The starting design was a 69-residue minibinder that laid its first and third helices against a response regulatory domain-containing protein from Actinomycetes.

Target: MYIGPSALDVTDRLGMERSRERHESDANRFSADPNPQRPERFGRSIRLVTASLRILVYSSNINTRTDVTSAIGPHPTPLLPTFEYIEVASRPMVVHHLDAGGIDLAILDGEAAPAGGMGVAKELKDEISNCPPLVVLMGRPDDAWLADWSGAEAAVPHPIDPFVLTRAVVDLLRN

Starting binder: MLSERARRFLRSFRRLADSYDPGRGGARRPTLEEVERMLREFERNAHLIPESTANNIEFALRRYRRKLA

A model of the two together, with the target as the first chain:
């Protein structure tokens, strides 16, 4: 009874991987989602909101996801909008969100299991149309060749240095 | 510290990965048989490499097999 990487539901969901540029699917998301870009109805009160940047954070380890979101924070620079973090713990959910669209950058943990984030990055670069910038987290400096192979735009080693990670993310988003 | 056996396996994987991506210096795409042979080599050597490195390599090899099948 084994649930290894080969047991992932990827083959049954391959049709979802062809979903490209479906920005409307984000708009069909649940009303309970925090979406500060839409005015809230408070009688005559309308708040001015700016579109948040949606940052996907992939790791099977909740502590890693917390380390990432804490290191960068909700608004690392006044030169960009605020960040909304979308945390996912499994490769199928990474593919789901990137197929649906609306992700501005993804951070993929190379130490994630069973699907390591550098392998997932390679899959995304090969198969997702309009793939957003990818940052991979390396478990070891000696895996730099694997990070390069993945096609990710940046690689940041564990343990996470907040300044290094934030710089990599901000630089990719400012273009 | 990686043993020589582990380093040889990683070099073999790297050569296969580079050939699967011609823009990275590969001369031809590997065959399904070559990928399956590399998976057997992986199974023999996975215990000699760091777990996170192994997880990424296994995912890549299984994906290559799926694409070539």
């Amino acid at each position: 009874m084994y649930i290894g990487p080969s047991a992932l539901d990827v083959t049954d969901r391959l049709g979802m991987e062809r979903s490209r540029e479906r920005h409307e699917s984000d708009a069909n998301r649940f009303s309970a989602d925090p979406n500060p870009q839409r005015p809230e109805r408070f009688g005559r009160s309308i708040r001015l909101v700016t579109a948040s940047l949606r940052i996907l954070v992939y790791s099977s380890n909740i502590n890693t996801r917390t380390d990432v979101t804490s290191a960068i924070g909700p608004h690392p620079t006044p030169l960009l909008p605020t960040f909304e973090y979308i945390e996912v713990a499994s490769r199928p959910m990474v593919v789901h969100h990137l197929d649906a669209g609306g992700i501005d950058l993804a951070i993929l943990d190379g130490e994630a299991a069973p699907a390591g984030g550098m392998g997932v990055a390679k899959e995304l670069k090969d198969e997702i149309s309009n793939c957003p910038p990818l940052v991979v987290l390396m478990g070891r400096p000696d895996d730099a060749w694997l990070a390069d192979w993945s096609g990710a735009e940046a690689a940041v080693p564990h343990p996470i240095d907040p300044f290094v990670l934030t710089r990599a993310v901000v630089d990719l988003l400012r273009n | 510290m990686l043993s020589e056996r582990a380093r040889r396996f990683l070099r073999s994987f790297r050569r296969l990965a580079d050939s699967y991506d011609p823009g990275r210096g590969g001369a031809r795409r590997p065959t399904l048989e070559e990928v399956e042979r590399m998976l057997r080599e992986f199974e023999r050597n996975a215990h000699l490499i760091p777990e996170s490195t192994a997880n990424n390599i296994e995912f890549a090899l299984r994906r290559y097999r799926r694409k070539l099948a």

Helix 1 covered the target's W145 and W149, with salt bridges to K122 and D148. On helix 3, N56 hydrogen-bonded to the target's backbone around M118, while R63 reached its acidic patch of E123, D126 and E127. All structures and binding changes here came from computational assessment of predicted interfaces, not from measurement.

The first variant was F59V+R14Q. The binder's F59 had spanned target R91, A115, G119, V120 and E123, while R14 rested against target W145. The modelled interface improved, making this the current lead. Q14 kept its contact, V59 touched just A115, G119 and V120, and binder N55 gained a backbone hydrogen bond to target G116. The smaller valine may have let the helix settle closer.

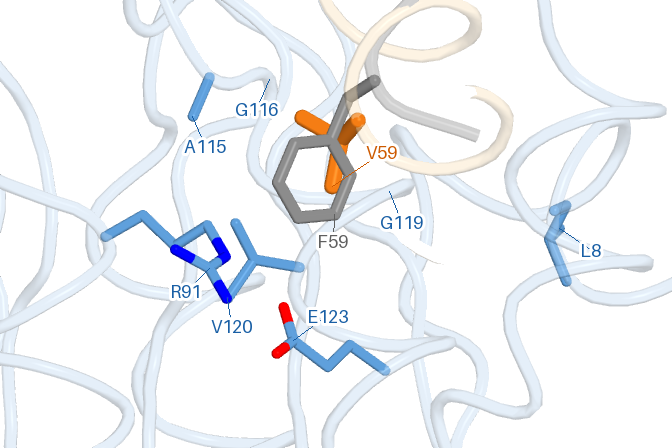
F59V beside target A115, G119 and V120, with the old side chain gray, the new one orange and target residues blue. In every panel, a dashed line is a polar contact in that particular model; only those that persist from model to model count as bonds in the text.

A27E+R28G+V59F changed two loop residues with no lasting target contact and restored phenylalanine over target A115, G119 and V120. Predicted affinity was lower. The ring again reached target R91 and E123, but binder N55 lost its contacts, suggesting that bulk at 59 competed with the backbone hydrogen bond.

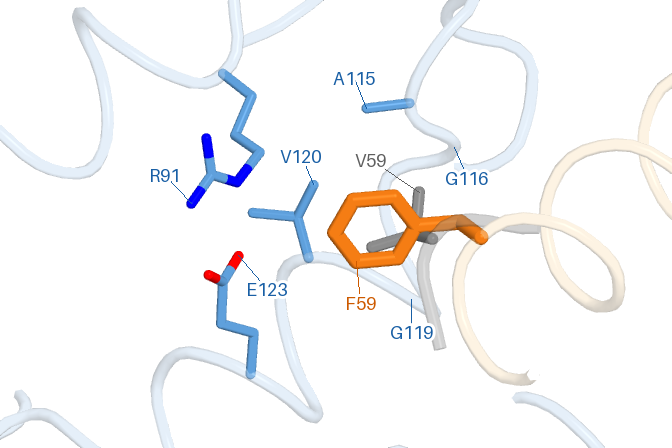
V59F among target R91, A115, G119, V120 and E123.

In A17L+S52V+K67R, the old residues had, respectively, touched target W149, hydrogen-bonded to E111 and formed a salt bridge with E127. This variant was predicted to bind far worse and could not be placed reliably. Crowding at 17 or a lost hydrogen bond at 52 could have been responsible.

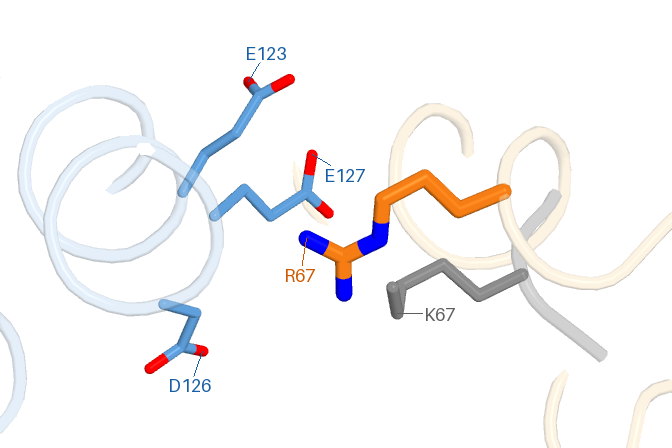
K67R near target E127, with the variant laid onto the earlier pose.

R24Q+R63M replaced two arginines: R24 had contacted target D148 and W149, and R63 the acidic patch. Predicted affinity was about unchanged, so the current lead stayed. Q24 let go of the target, while M63 lay against its K122, E123 and D126. New interactions, including a salt bridge from binder R66 to target E127, may have offset the lost charge pairs.

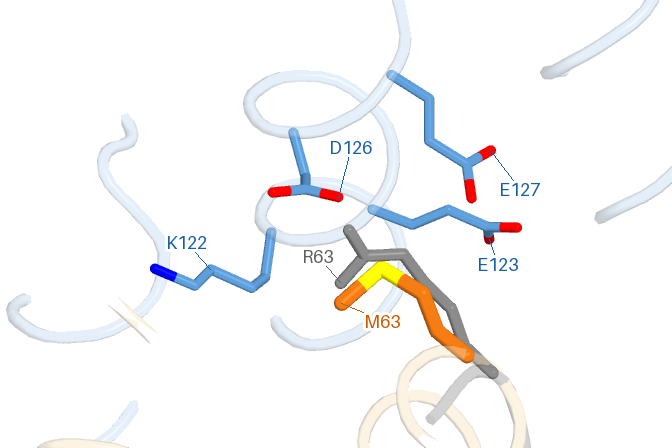
R63M beside target K122, E123, D126 and E127.

Next came Q14E+N56A. Q14 had touched target W145, and N56 had hydrogen-bonded to the backbone of target G110, G117, M118 and G119. The pair was expected to reduce affinity sharply, and no dependable binding arrangement emerged. Alanine cannot make those side-chain hydrogen bonds, so N56A was the likelier cause.

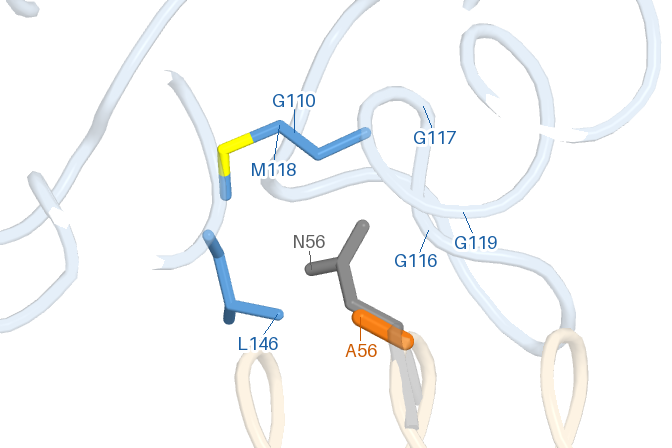
N56A near target G110 and G116 through G119, with the variant overlaid on the earlier pose.

G25R+R63F altered a glycine that made no stable contact and the arginine paired with target D126 and E127. The modelled interface deteriorated greatly. F63 still lay on the acidic patch, but its salt bridges were gone, as were those of binder D21 and R24. A ring with no polar group may have suited the patch poorly, or R25 may have disturbed helix 1.

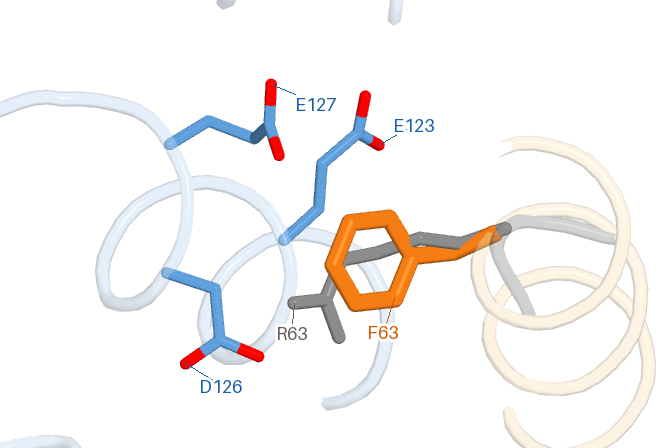
R63F against target E123, D126 and E127, with the old binder laid onto the new pose.

N56E+V59Y changed the asparagine that gripped the target's backbone and the valine over target A115, G119 and V120. Predicted affinity was much lower. Y59 gained a hydrogen bond to target E123, but E56 lacked the one to G110, and binder N55 disengaged. Glutamate's inability to donate a hydrogen bond, together with renewed bulk at 59, probably hurt.

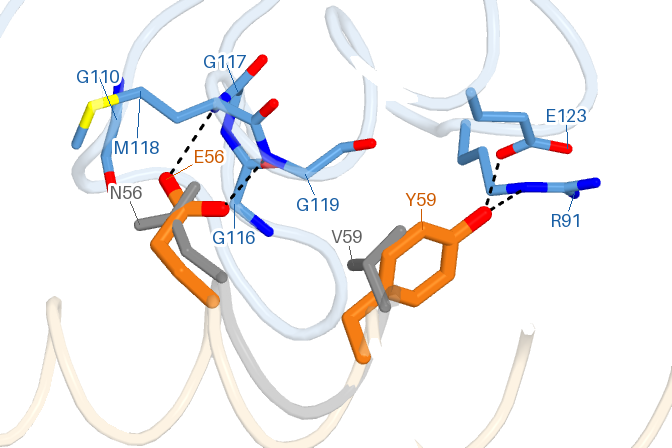
N56E+V59Y with target R91, G110, G116 through G119 and E123.

R62D+Y64F replaced an arginine without a steady partner and a tyrosine that only grazed target W149. The variant was predicted to bind worse. Neither new residue held a target contact, so the contacts offered little explanation.

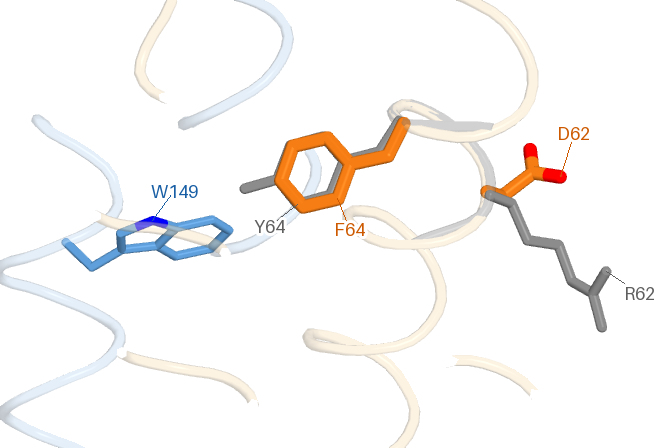
R62D+Y64F shown with target W149.

In A60G+R63L, the alanine had rested on target W149 and the arginine on the acidic patch. This variant was predicted to bind better and became the current lead. L63 lay along target K122, E123, D126 and E127. G60 hardly reached W149, but binder F13 and Y64 now engaged that tryptophan, and binder I57 met target W145. Removing a methyl group may have let these neighbours close in, though neither mutation was tried alone.

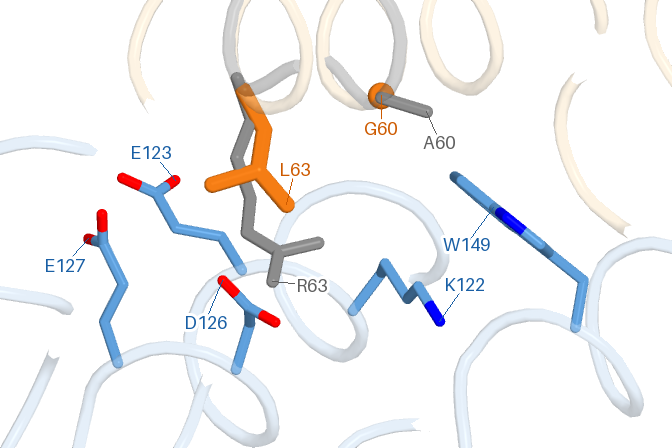
A60G+R63L near target W149, K122, E123, D126 and E127, with the old binder laid onto the new pose.

P22A+R29P+L63Y changed two residues lacking stable target contacts, plus the leucine on the acidic patch. The modelled interface improved, and all three mutations were carried forward. The binder shifted, Y63 hydrogen-bonded to target D126 and E127, and binder R24 moved from target D148 to D126. Tyrosine's hydroxyl plausibly supplied what phenylalanine had lacked, although the proline changes may also have repositioned the binder.

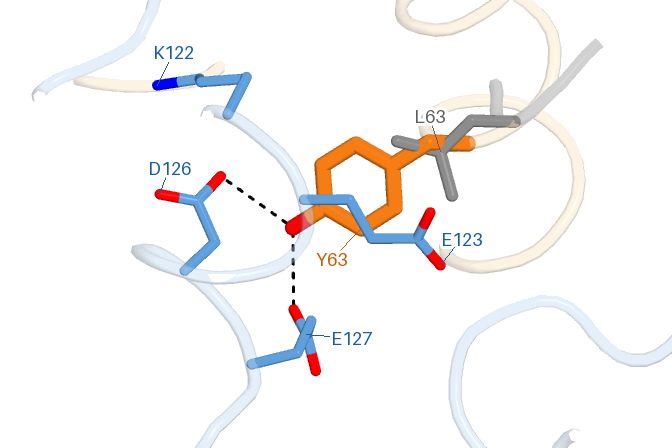
L63Y beside target K122, E123, D126 and E127.

A17I+S52D+I57W followed. A17 had brushed target W149, S52 had hydrogen-bonded to target E111, and I57 had leaned on target W145. Predicted affinity was far lower, with no trustworthy placement of the binder. Aspartate may have repelled E111, and the larger side chains may have crowded the tryptophans.

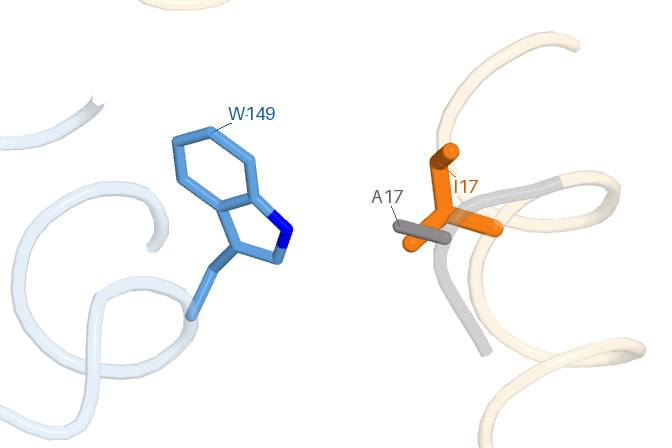
A17I next to target W149, with the variant overlaid on the earlier pose.

R24P+N56E replaced the arginine now paired with target D126 and E127, and the asparagine bonded to the target's backbone. The variant was predicted to bind much worse. It sat differently, with P24 out of contact and E56 against target M93. Proline may have distorted helix 1 while glutamate weakened the anchor at 56.

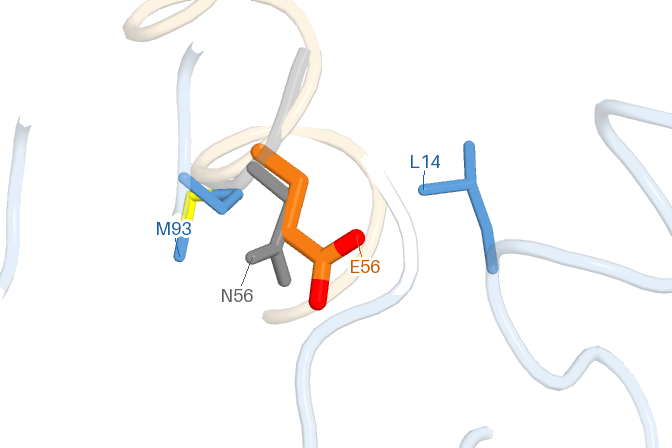
N56E with target L14 and M93, the old binder laid onto the new pose.

In Q14M+K67N, the glutamine had touched target W145 and the lysine had formed a salt bridge with target E127. Predicted affinity hardly moved, and the current lead was kept. In a shifted pose, M14 still met W145 while N67 only skimmed E127, suggesting that this salt bridge was dispensable.

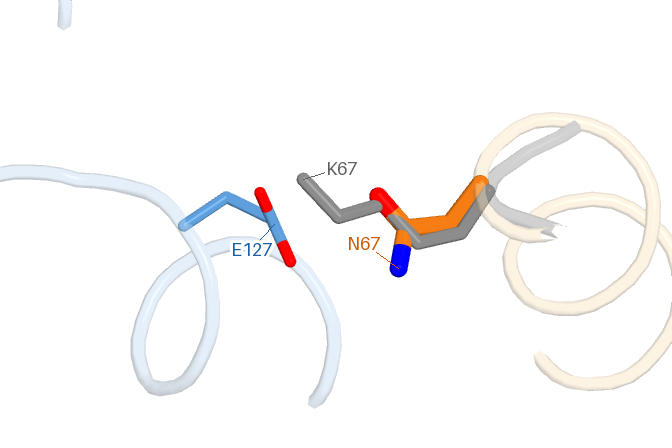
K67N beside target E127.

F13Y+Y64D changed a phenylalanine lying against both target tryptophans and a tyrosine hydrogen-bonded to W149. The modelled interface deteriorated severely, and the binder took a different position. Y13 still touched the tryptophans, but D64 had left W149 and just reached target E127. An added negative charge near the acidic patch was a plausible cause.

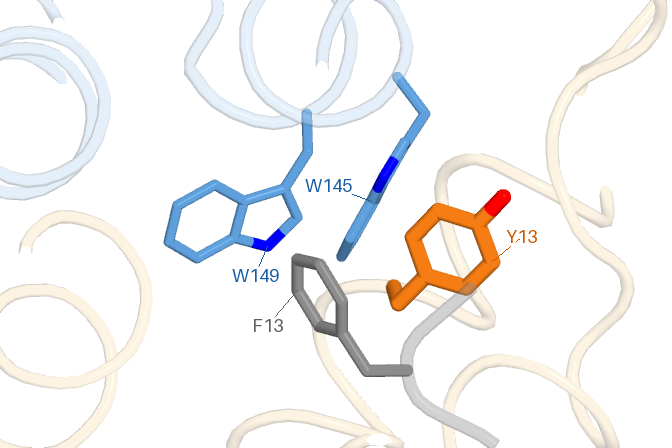
F13Y against target W145 and W149, with the old binder laid onto the new pose.

F13M+N55Y replaced that same phenylalanine and the asparagine that contacted target P114 and G116. These mutations were expected to reduce affinity substantially. In a new pose, M13 scarcely met target W145, and Y55 hydrogen-bonded to target R91 and E123 without the backbone link to G116. Losing both aromatic packing and that close approach probably outweighed the new bonds.

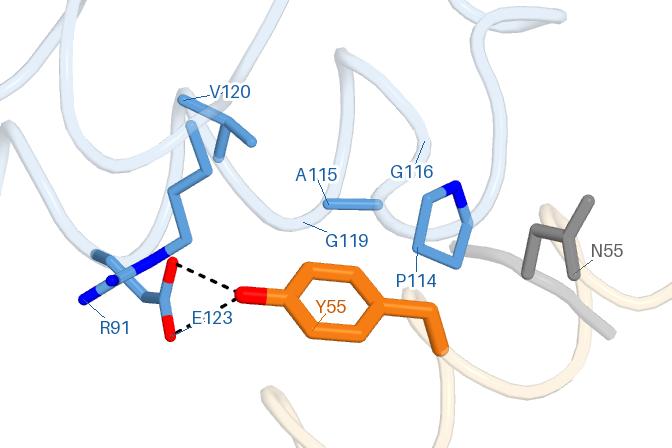
N55Y among target R91, P114, G116 and E123.

R66K+A69L altered an arginine that touched target M16 and paired with E123, along with the binder's noncontacting terminal alanine. The variant was predicted to bind about as well and was not adopted. Despite a shift in pose, K66 kept the salt bridge and L69 stayed off the target, which may explain the tie.

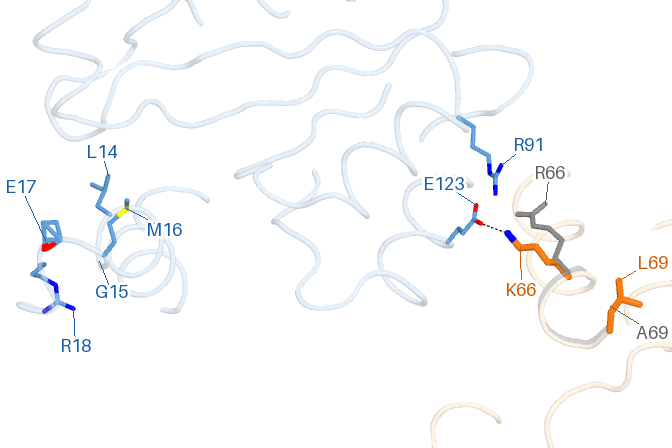
R66K+A69L with target M16, R91 and E123.

The best design overall carried R14Q+P22A+R29P+F59V+A60G+R63Y. Its interface was modelled with confidence, and it was predicted to bind far better than the start.

Final binder: MLSERARRFLRSFQRLADSYDAGRGGARPPTLEEVERMLREFERNAHLIPESTANNIEVGLRYYRRKLA

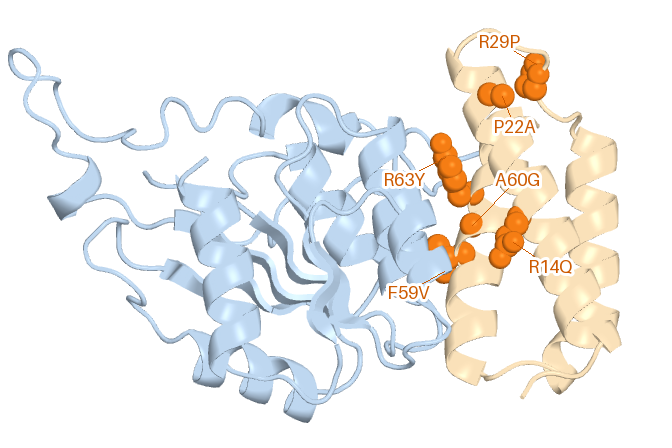
The final complex, with the target pale blue, the binder pale orange and side chains that differ from the start as orange spheres.

The predictions favored a binder that fitted closely against the target's glycine-rich stretch from G110 to G119. That meant asparagine at binder position 56 for hydrogen bonds, N55 with its backbone against target G116, a compact valine at 59, and serine at 52 beside target E111. Around target W145 and W149, they favored the binder's F13, I57 and Y64, with small residues at 17 and 60. At the acidic patch, the best design used tyrosine at 63 to combine packing with hydrogen bonding, supported by R24. Salt bridges from 63 and 67 appeared replaceable, and position 14 accepted glutamine or methionine.

The changes to avoid, as inferred from combined mutations, were replacing N56, placing aromatic rings at 55 or 59, enlarging 17 or 57, and adding acidic residues at 52 or 64, close to the target's own negative charges.